Nanobody substitutions against a cyanovirin-N domain

An aspartate on a β-strand, with valine, leucine and phenylalanine side chains nearby, marks the site this nanobody faces. The target is a cyanovirin-N domain-containing protein from the fungal family Mycenaceae, and the sequence used may cover just one domain. However plausible they look, all structures and binding effects here are computed, not measured.

Target sequence: MSFSSSSQNYRLVGTILHAQCHDRHGNLHNAELDLNHLLGNNDGHFDISGRHFHESSGICGLNGTLLVATLRRGDGSFRDALIDLNEFVGNDNGRLVRA

Starting nanobody (VHH): QVQLQESGGGLVQAGGSLRLSCAASGRSLILFRMGWYRQAPGKEREFVATINLIGNTYYADSVKGRFTISRDNAKNTVYLQMNSLKPEDTAVYYCAARAAGRVYDSVSDESAYQYWGQGTQVTVSS

Predicted starting complex, target first:
């Protein structure tokens, strides 16, 4: 279900989530998932039905399982936005997937 | 809500250093952008530094390279390390907090900060 309960050493490099994820046998696999392909920017809010949030953001990073970025709004203002990766990222037998 | 209390101010000779602390109570600061502002007598309050939720920092040109903002979320505290102090740095220094999700026009926009401390005096003698 959520990736963080069966994964370790998860970190963000650019927009790419890296983690070591357990498979169904308990073995660890290195896994990656590019969050820029899974999230958009809807007027300063992360949008799990959109894509390419990073085209209108500053540097993004993790605070625990929370993805944080400063997102540009349509009127040119900014919003410090966050979303919990456990809400939409999962571990499928050692691979990071959209859940 | 959030209550902020600054400490660490005082009198220091030009070229000296001080470290200001801003302790928060009421709520954890982990999801807040934090800032430092200062006000000299007879002048408008001005931006000094800000640090976002993941540690990215921005500084006023007048303090860049001399001041460092940092945060310790476990202690619910924000710091301002002030090195190479000048008489022009003399002011009351205020800590401020802005929750994530608030809209702002620039990182230094003080109107977006919701909570403010009562200030601590820094006096730099020549």
């Amino acid at each position: 279900m959520s990736f963080s309960s069966s994964s370790q050493n998860y970190r963000l490099v650019g927009t790419i989530l890296h983690a070591q994820c357990h498979d169904r046998h308990g073995n660890l696999h290195n896994a990656e998932l590019d969050l820029n392909h899974l999230l958009g920017n809807n007027d300063g809010h992360f949008d799990i039905s959109g894509r390419h949030f990073h085209e209108s953001s500053g540097i993004c990073g993790l605070n625990g399982t929370l993805l944080v970025a400063t997102l540009r709004r349509g009127d040119g203002s900014f919003r410090d936005a966050l979303i919990d990766l456990n809400e939409f990222v999962g571990n499928d037998n050692g691979r990071l997937v959209r859940a | 809500q959030v209550q902020l209390q600054e400490s660490g101010g005082g009198l220091v000779q030009a070229g000296g250093s001080l470290r200001l602390s801003c302790a928060a109570s009421g709520r954890s600061l982990i999801l807040f952008r934090m800032g430092w502002y200062r006000q000299a007598p007879g002048k408008e309050r001005e931006f000094v530094a800000t640090i976002n939720l993941i540690g990215n920092t921005y500084y006023a040109d007048s303090v860049k390279g001399r001041f460092t903002i940092s945060r310790d979320n476990a202690k619910n505290t924000v710091y301002l390390q002030m090195n190479s102090l000048k008489p022009e740095d003399t002011a009351v220094y205020y800590c401020a907090a802005r929750a994530a999700g608030r809209v702002y026009d620039s990182v230094s926009d003080e109107s977006a900060y919701q909570y403010w401390g009562q200030g601590t005096q820094v006096t730099v003698s020549s």

Numbering runs sequentially along each chain and follows no antibody scheme. At the start, binder Arg33 in CDR1 forms a salt bridge with that aspartate, target Asp80. In CDR2, Leu53 and Ile54 cover target Val68, while CDR3 pairs its backbone with the target strand from Phe78 to Asp80. Each round makes substitutions in the current lead, the best nanobody so far.

1. Tyr58Glu/Ala100Val. Binder Tyr58 in CDR2 has no lasting target contact, and Ala100 in CDR3 only grazes target Asp80 and Leu82. The variant ranks about the same and is not kept. Val100 does pack against target Asp80, Ala81 and Leu82, but the fuller contact brings the pair no net gain.

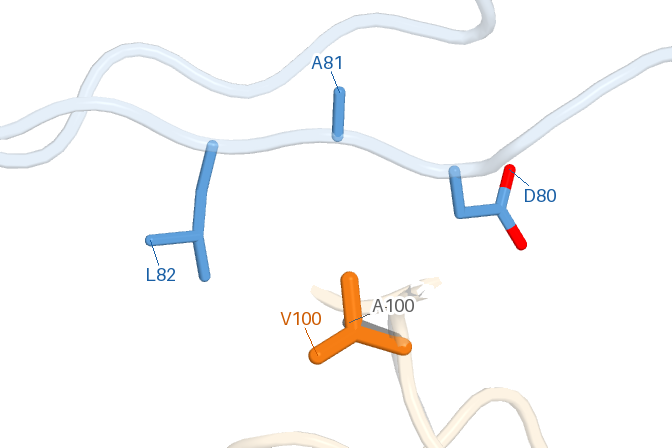
Ala100Val, with the old side chain in gray, the new one in orange, and target Asp80, Ala81 and Leu82 in blue. Throughout, dashed lines are the polar contacts of just the one model drawn; the discussion ignores those that don't recur across predictions.

2. Arg33Lys/Tyr104Leu. Binder Arg33 makes the salt bridge to target Asp80. Tyr104 in CDR3 packs against target Phe78 and Asp80, pairing backbones with the former and hydrogen-bonding to the latter. Predicted binding is weaker, and the variant cannot be placed reliably. Lysine is shorter than arginine and leucine lacks the ring and hydroxyl, so either could loosen the hold on Asp80.

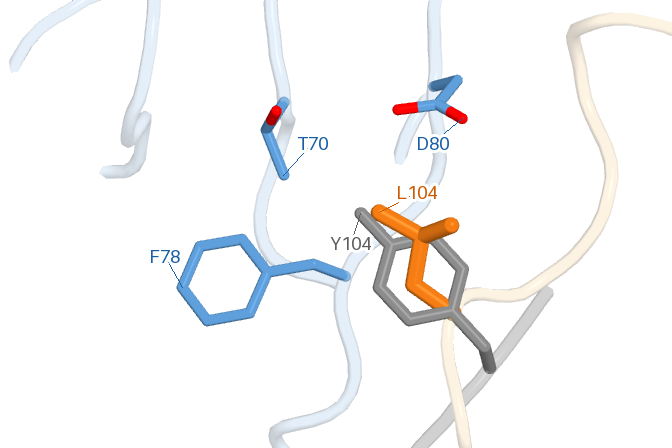
Tyr104Leu beside target Thr70, Phe78 and Asp80.

3. Leu53Pro/Asp105Tyr. Binder Leu53 rests on target Val68, and Asp105 in CDR3 brushes target Ser77 and Phe78. The ranking hardly moves, so the starting design stays. Pro53 keeps the Val68 contact and adds a backbone hydrogen bond to target Asn63. Tyr105 hydrogen-bonds to target Asp75 and lies against Ser77, while binder Leu31 reaches target Leu66 and Leu82. Why these additions bring no benefit is unclear.

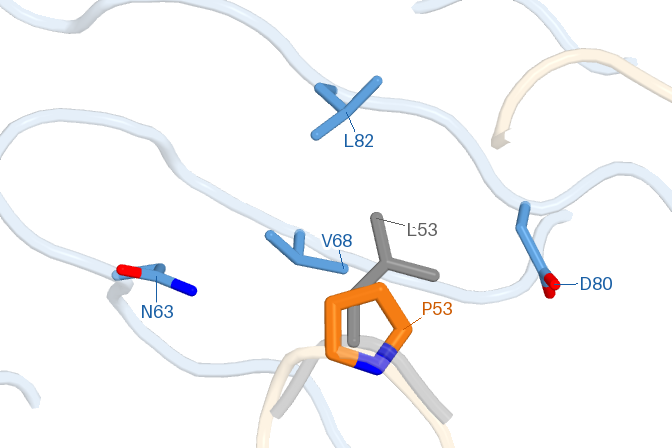
Leu53Pro among target Asn63, Val68, Asp80 and Leu82.

4. Tyr104Glu/Asp105Asn. Binder Tyr104 holds target Phe78 and Asp80, while Asp105 lies at the fringe of target Ser77 and Phe78. Predicted binding is about level, and neither substitution is kept. The pose shifts: Glu104 forms a salt bridge with target Arg79 and hydrogen bonds with target His45 and Arg73. Binder Asn52 now bonds to target Thr70 and Asp80, but Gly101 loses its backbone pairing with Asp80. One polar network appears to compensate for another.

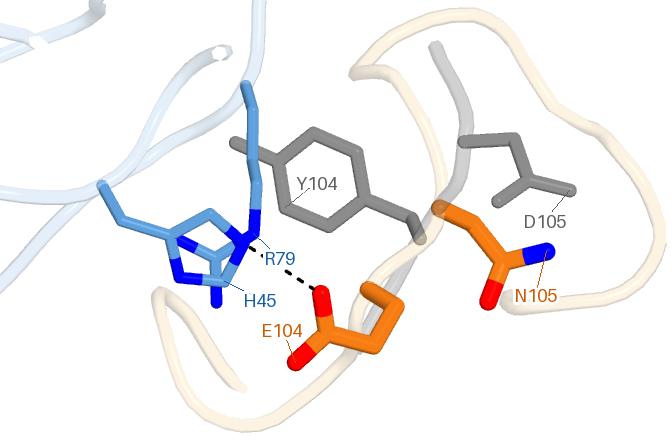
Tyr104Glu/Asp105Asn near target His45 and Arg79, with the old binder laid onto the new pose.

5. Asn52Leu/Glu110Ala. Neither binder Asn52 in CDR2 nor Glu110 in CDR3 touches the target consistently. This pair ranks worse and yields no dependable pose. Direct contacts do not explain the loss, which might reflect a change in loop shape.

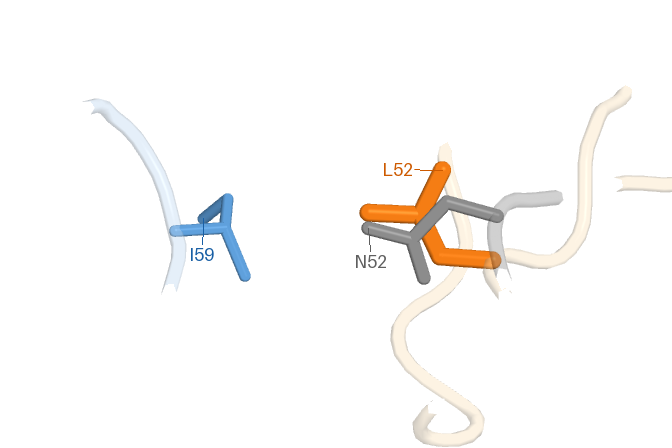
Asn52Leu with target Ile59.

6. Leu53Pro/Arg98Leu. Binder Leu53 lies on target Val68, and Arg98, at the base of CDR3, has no stable target partner. Predicted binding is stronger, and the variant becomes the current lead. Pro53 stays on Val68 and Leu98 makes no persistent contact, but binder Leu31 now packs against target Leu82, and binder Ala100 against target Asp80. The effect seems indirect, perhaps through how the loops settle, and cannot be assigned to either substitution alone.

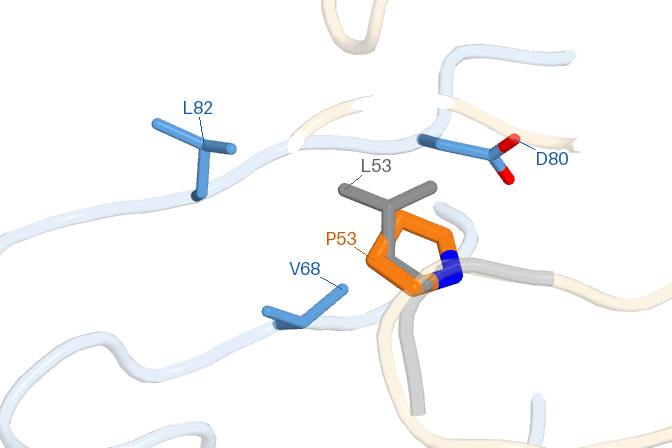
Leu53Pro beside target Val68, Asp80 and Leu82.

7. Tyr58Glu/Ala100Val, now alongside Pro53 and Leu98. Binder Tyr58 still lacks a steady contact, while Ala100 sits against target Asp80 and Leu82. The pair ranks better and is carried forward. Val100 extends the packing to target Ala81, Glu58 finds no regular partner, and binder Leu31 leaves target Leu82. The same pair makes little difference in round 1, so its value depends on the background, which may now seat the larger valine more favorably.

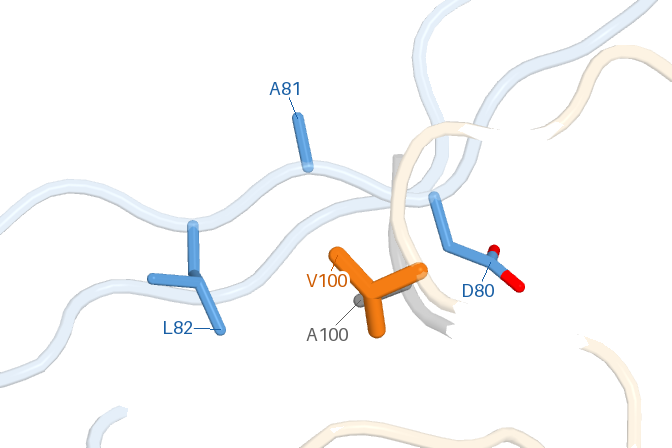
Ala100Val against target Asp80, Ala81 and Leu82.

8. Pro53Ile/Leu98Tyr. Binder Pro53 contacts target Val68, and Leu98 just reaches target Asp80. Predicted binding is far weaker. Ile53 retains Val68 and makes a backbone hydrogen bond to target Asn63, and Tyr98 bonds to Asp80, but binder Ile30 comes off Asn63. A β-branched residue at 53 or a bulky ring at 98 may cost more than the new hydrogen bonds return.

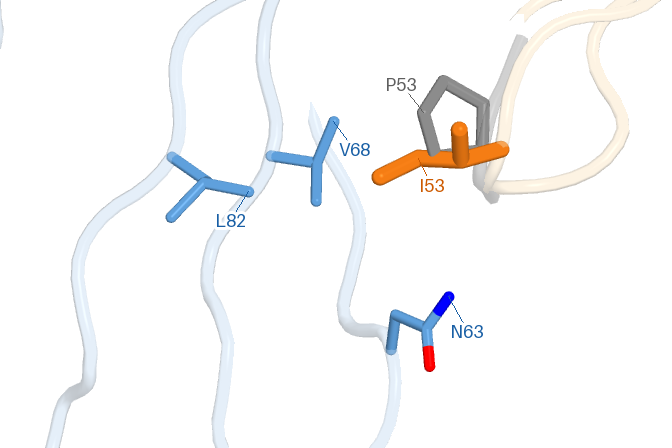
Pro53Ile with target Asn63, Val68 and Leu82.

9. Asn56Ile/Val100Asp. Binder Asn56 in CDR2 leans on target Ile59, and Val100 spans target Asp80, Ala81 and Leu82. The result ranks worse. Ile56 still meets Ile59, whereas Asp100 keeps only Leu82, which binder Leu31 also regains. A carboxylate placed near target Asp80 plausibly brings repulsion as well as poorer packing, though Ile56 may contribute.

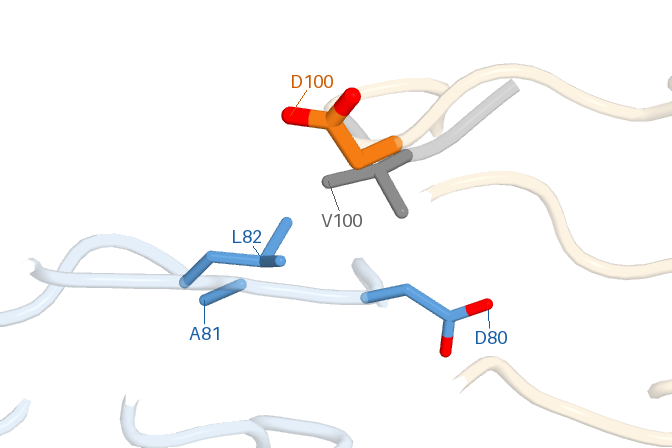
Val100Asp beside target Asp80, Ala81 and Leu82.

10. Ile30Met/Asp105Asn. Binder Ile30 in CDR1 packs against target Asn63, and Asp105 skims target Ser77 and Phe78. Predicted binding is essentially unchanged, and the current lead stands. Both new residues repeat the old contacts, suggesting that these peripheral positions tolerate conservative changes.

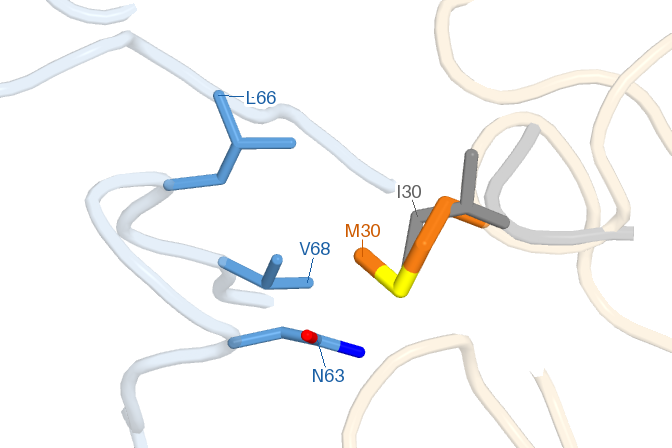
Ile30Met near target Asn63, Leu66 and Val68.

11. Asn56Trp/Arg102Asp. Binder Asn56 touches target Ile59, while Arg102 in CDR3 has only glancing contact with target Phe78, Arg79 and Asp80. The variant ranks worse. Its contacts are much the same and offer no explanation, although added bulk at 56 or negative charge near target Asp80 could be unfavorable.

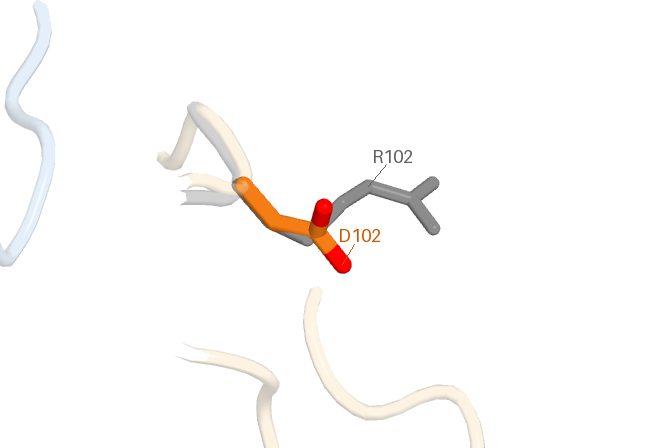
Arg102Asp, with no target residue close enough to be drawn.

12. Pro53Val/Val103Gln. Binder Pro53 sits on target Val68, and Val103 in CDR3 on target Arg73. Much weaker predicted binding follows. Both contacts survive, Gln103 adds a hydrogen bond to Arg73, and binder Leu31 reaches target Leu82, so the contacts do not account for the drop. As in round 8, β-branching at 53 is a suspect, and so is the cost of stripping water from glutamine.

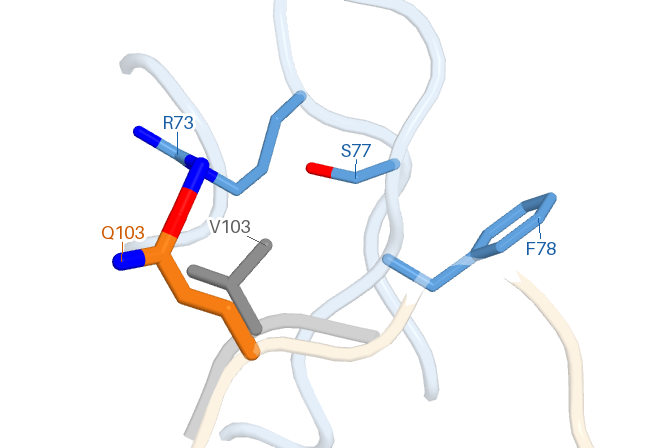
Val103Gln with target Arg73, Ser77 and Phe78.

13. Leu98Arg/Val100Ala restores two starting residues. Binder Leu98 is marginally in touch with target Asp80, and Val100 covers target Asp80, Ala81 and Leu82. The design ranks far worse, with no trustworthy pose. Since Pro53 and Glu58 remain, this suggests that Leu98, Val100 or both matter to the earlier gains, possibly by giving CDR3 nonpolar support.

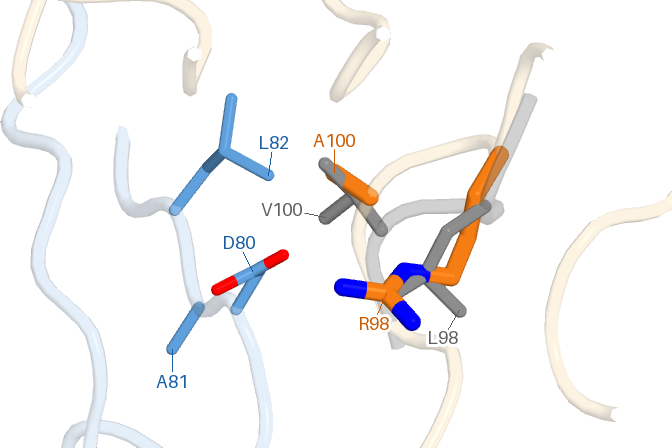
Leu98Arg/Val100Ala near target Asp80, Ala81 and Leu82.

14. Arg33Asn/Arg102Leu. Binder Arg33 hydrogen-bonds to target Thr70 and pairs with the charge of target Asp80, while Arg102 lightly brushes the target from Phe78 to Asp80. Predicted binding is far weaker, and the pose is uncertain. Short, neutral asparagine cannot reproduce the salt bridge, which is a likely cause, though the loss of Arg102 may also count.

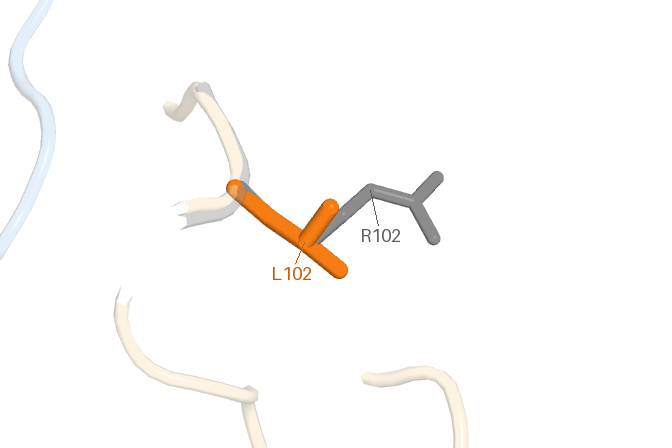
Arg102Leu, with no target residue near enough to show.

15. Pro53Leu/Asp105Tyr. Binder Pro53 rests on target Val68, and Asp105 scarcely meets target Ser77 and Phe78. This variant ranks better and takes over as the current lead. Leu53 reaches both target Val68 and Asp80, while Tyr105 hydrogen-bonds to target Asp75 and packs against Ser77. The longer side chains apparently outweigh packing lost at target Asn63, Ile59 and Ala81. Tyr105 also appears in the neutral round 3, so any benefit from it may depend on the other residues present.

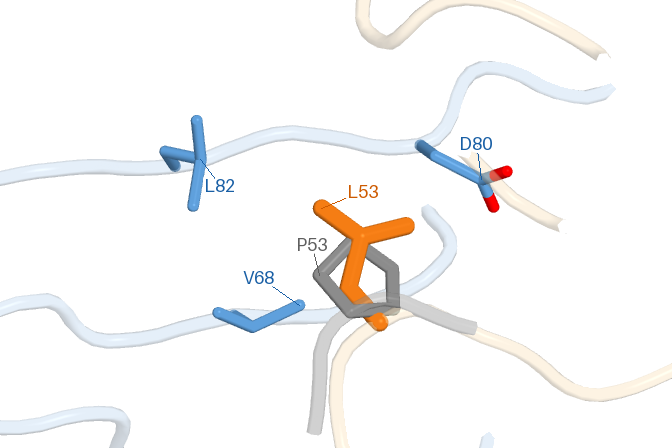
Pro53Leu against target Val68, Asp80 and Leu82.

16. Arg102Asp/Tyr104Val. Binder Arg102 grazes target Phe78, Arg79 and Asp80. Tyr104 packs along that same stretch, bonding to the Phe78 backbone and to Asp80. The pair ranks far worse, and no convincing pose emerges. Valine probably cannot replace the ring and hydroxyl, but Asp102, also present in round 11, may share the blame.

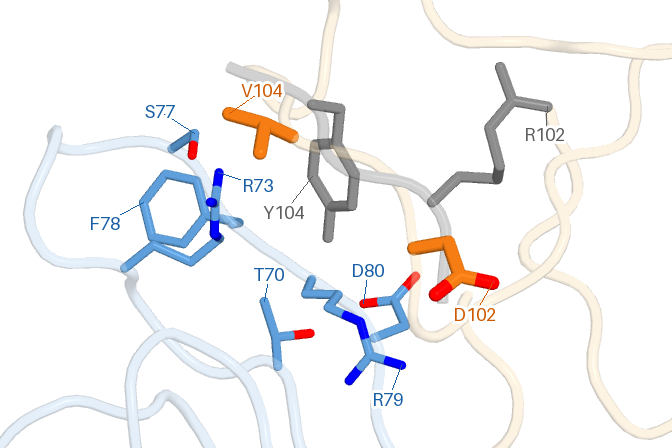
Arg102Asp/Tyr104Val laid onto the earlier design's pose, with target Thr70, Arg73, Ser77, Phe78, Arg79 and Asp80.

17. Leu98Tyr/Tyr105Gly. Binder Leu98 is at the edge of contact with target Asp80, and Tyr105 engages target Asp75 and Ser77. Predicted binding comes out weaker. In a shifted pose, binder Tyr98 and Asn52 hydrogen-bond to Asp80, and Gly105 merely skims target Arg73 and Arg79. Binder Gly101 loses its backbone bonds to target Arg79 and Asp80, and the new bonds seem a poor exchange for that strand pairing.

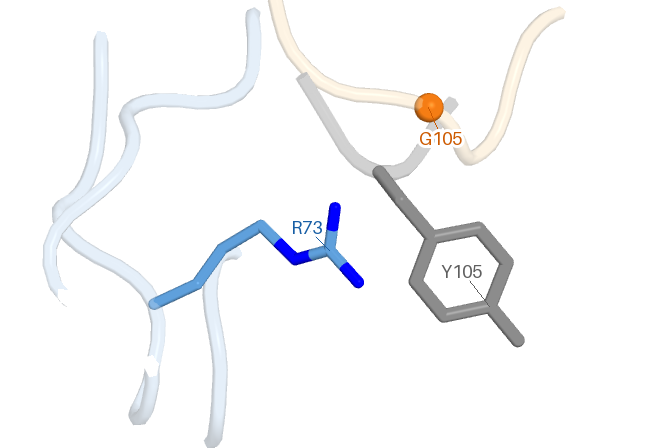
Tyr105Gly near target Arg73, with the old binder laid onto the new pose.

18. Asn56Phe/Tyr105Gln. Binder Asn56 now only brushes target Ile59, while Tyr105 bonds to target Asp75 and lies on Ser77. The variant ranks worse. Phe56 packs against Ile59 and binder Val100 regains target Ala81, but Gln105 misses Asp75 and binder Arg33 loses its bond to target Thr70. Losing the tyrosine contacts is a plausible cause, although every variant with a larger hydrophobic residue at 56 also ranks worse.

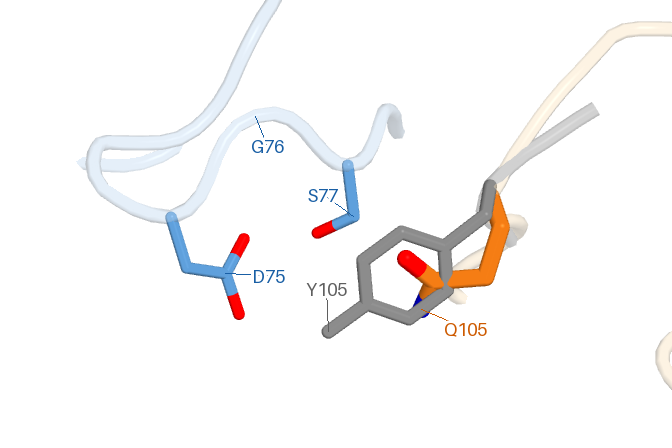
Tyr105Gln beside target Asp75, Gly76 and Ser77.

The best design overall comes from round 15 and carries Tyr58Glu/Arg98Leu/Ala100Val/Asp105Tyr, with position 53 back at leucine. It ranks far better than the start, and its interface is predicted with moderate confidence.

Final nanobody: QVQLQESGGGLVQAGGSLRLSCAASGRSLILFRMGWYRQAPGKEREFVATINLIGNTEYADSVKGRFTISRDNAKNTVYLQMNSLKPEDTAVYYCAALAVGRVYYSVSDESAYQYWGQGTQVTVSS

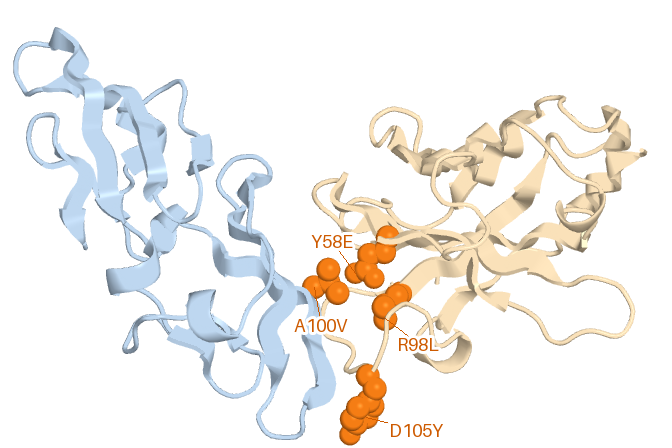
The final complex, with the target in pale blue, the binder in pale orange and side chains that differ from the start as orange spheres.

The predictions favor a binder organized around target Asp80 and its strand. Binder Arg33 supplies a long, positive side chain for the salt bridge, Gly101 and Tyr104 pair with the strand's backbone, and Tyr104 adds aromatic packing and a hydrogen bond to Asp80. Nonpolar binder residues surround this core: Leu53 and Ile54 on target Val68, Val100 on target Asp80 and Leu82, and Val103 against target Arg73 and Arg79. Leucine at binder position 98 and a tyrosine at 105 that reaches target Asp75 complete the favored combination, while Glu58 has no evident role.

The predictions disfavor variants with acidic residues at binder positions 100 or 102, β-branched residues at 53, large hydrophobic residues at 56, tyrosine at 98, aliphatic residues at 104 or a replacement for Arg33. Because the substitutions come in pairs, each of these preferences is an inference. Extra hydrogen bonds alone are a poor guide to predicted binding here, and a pair that is neutral in one background can help in another.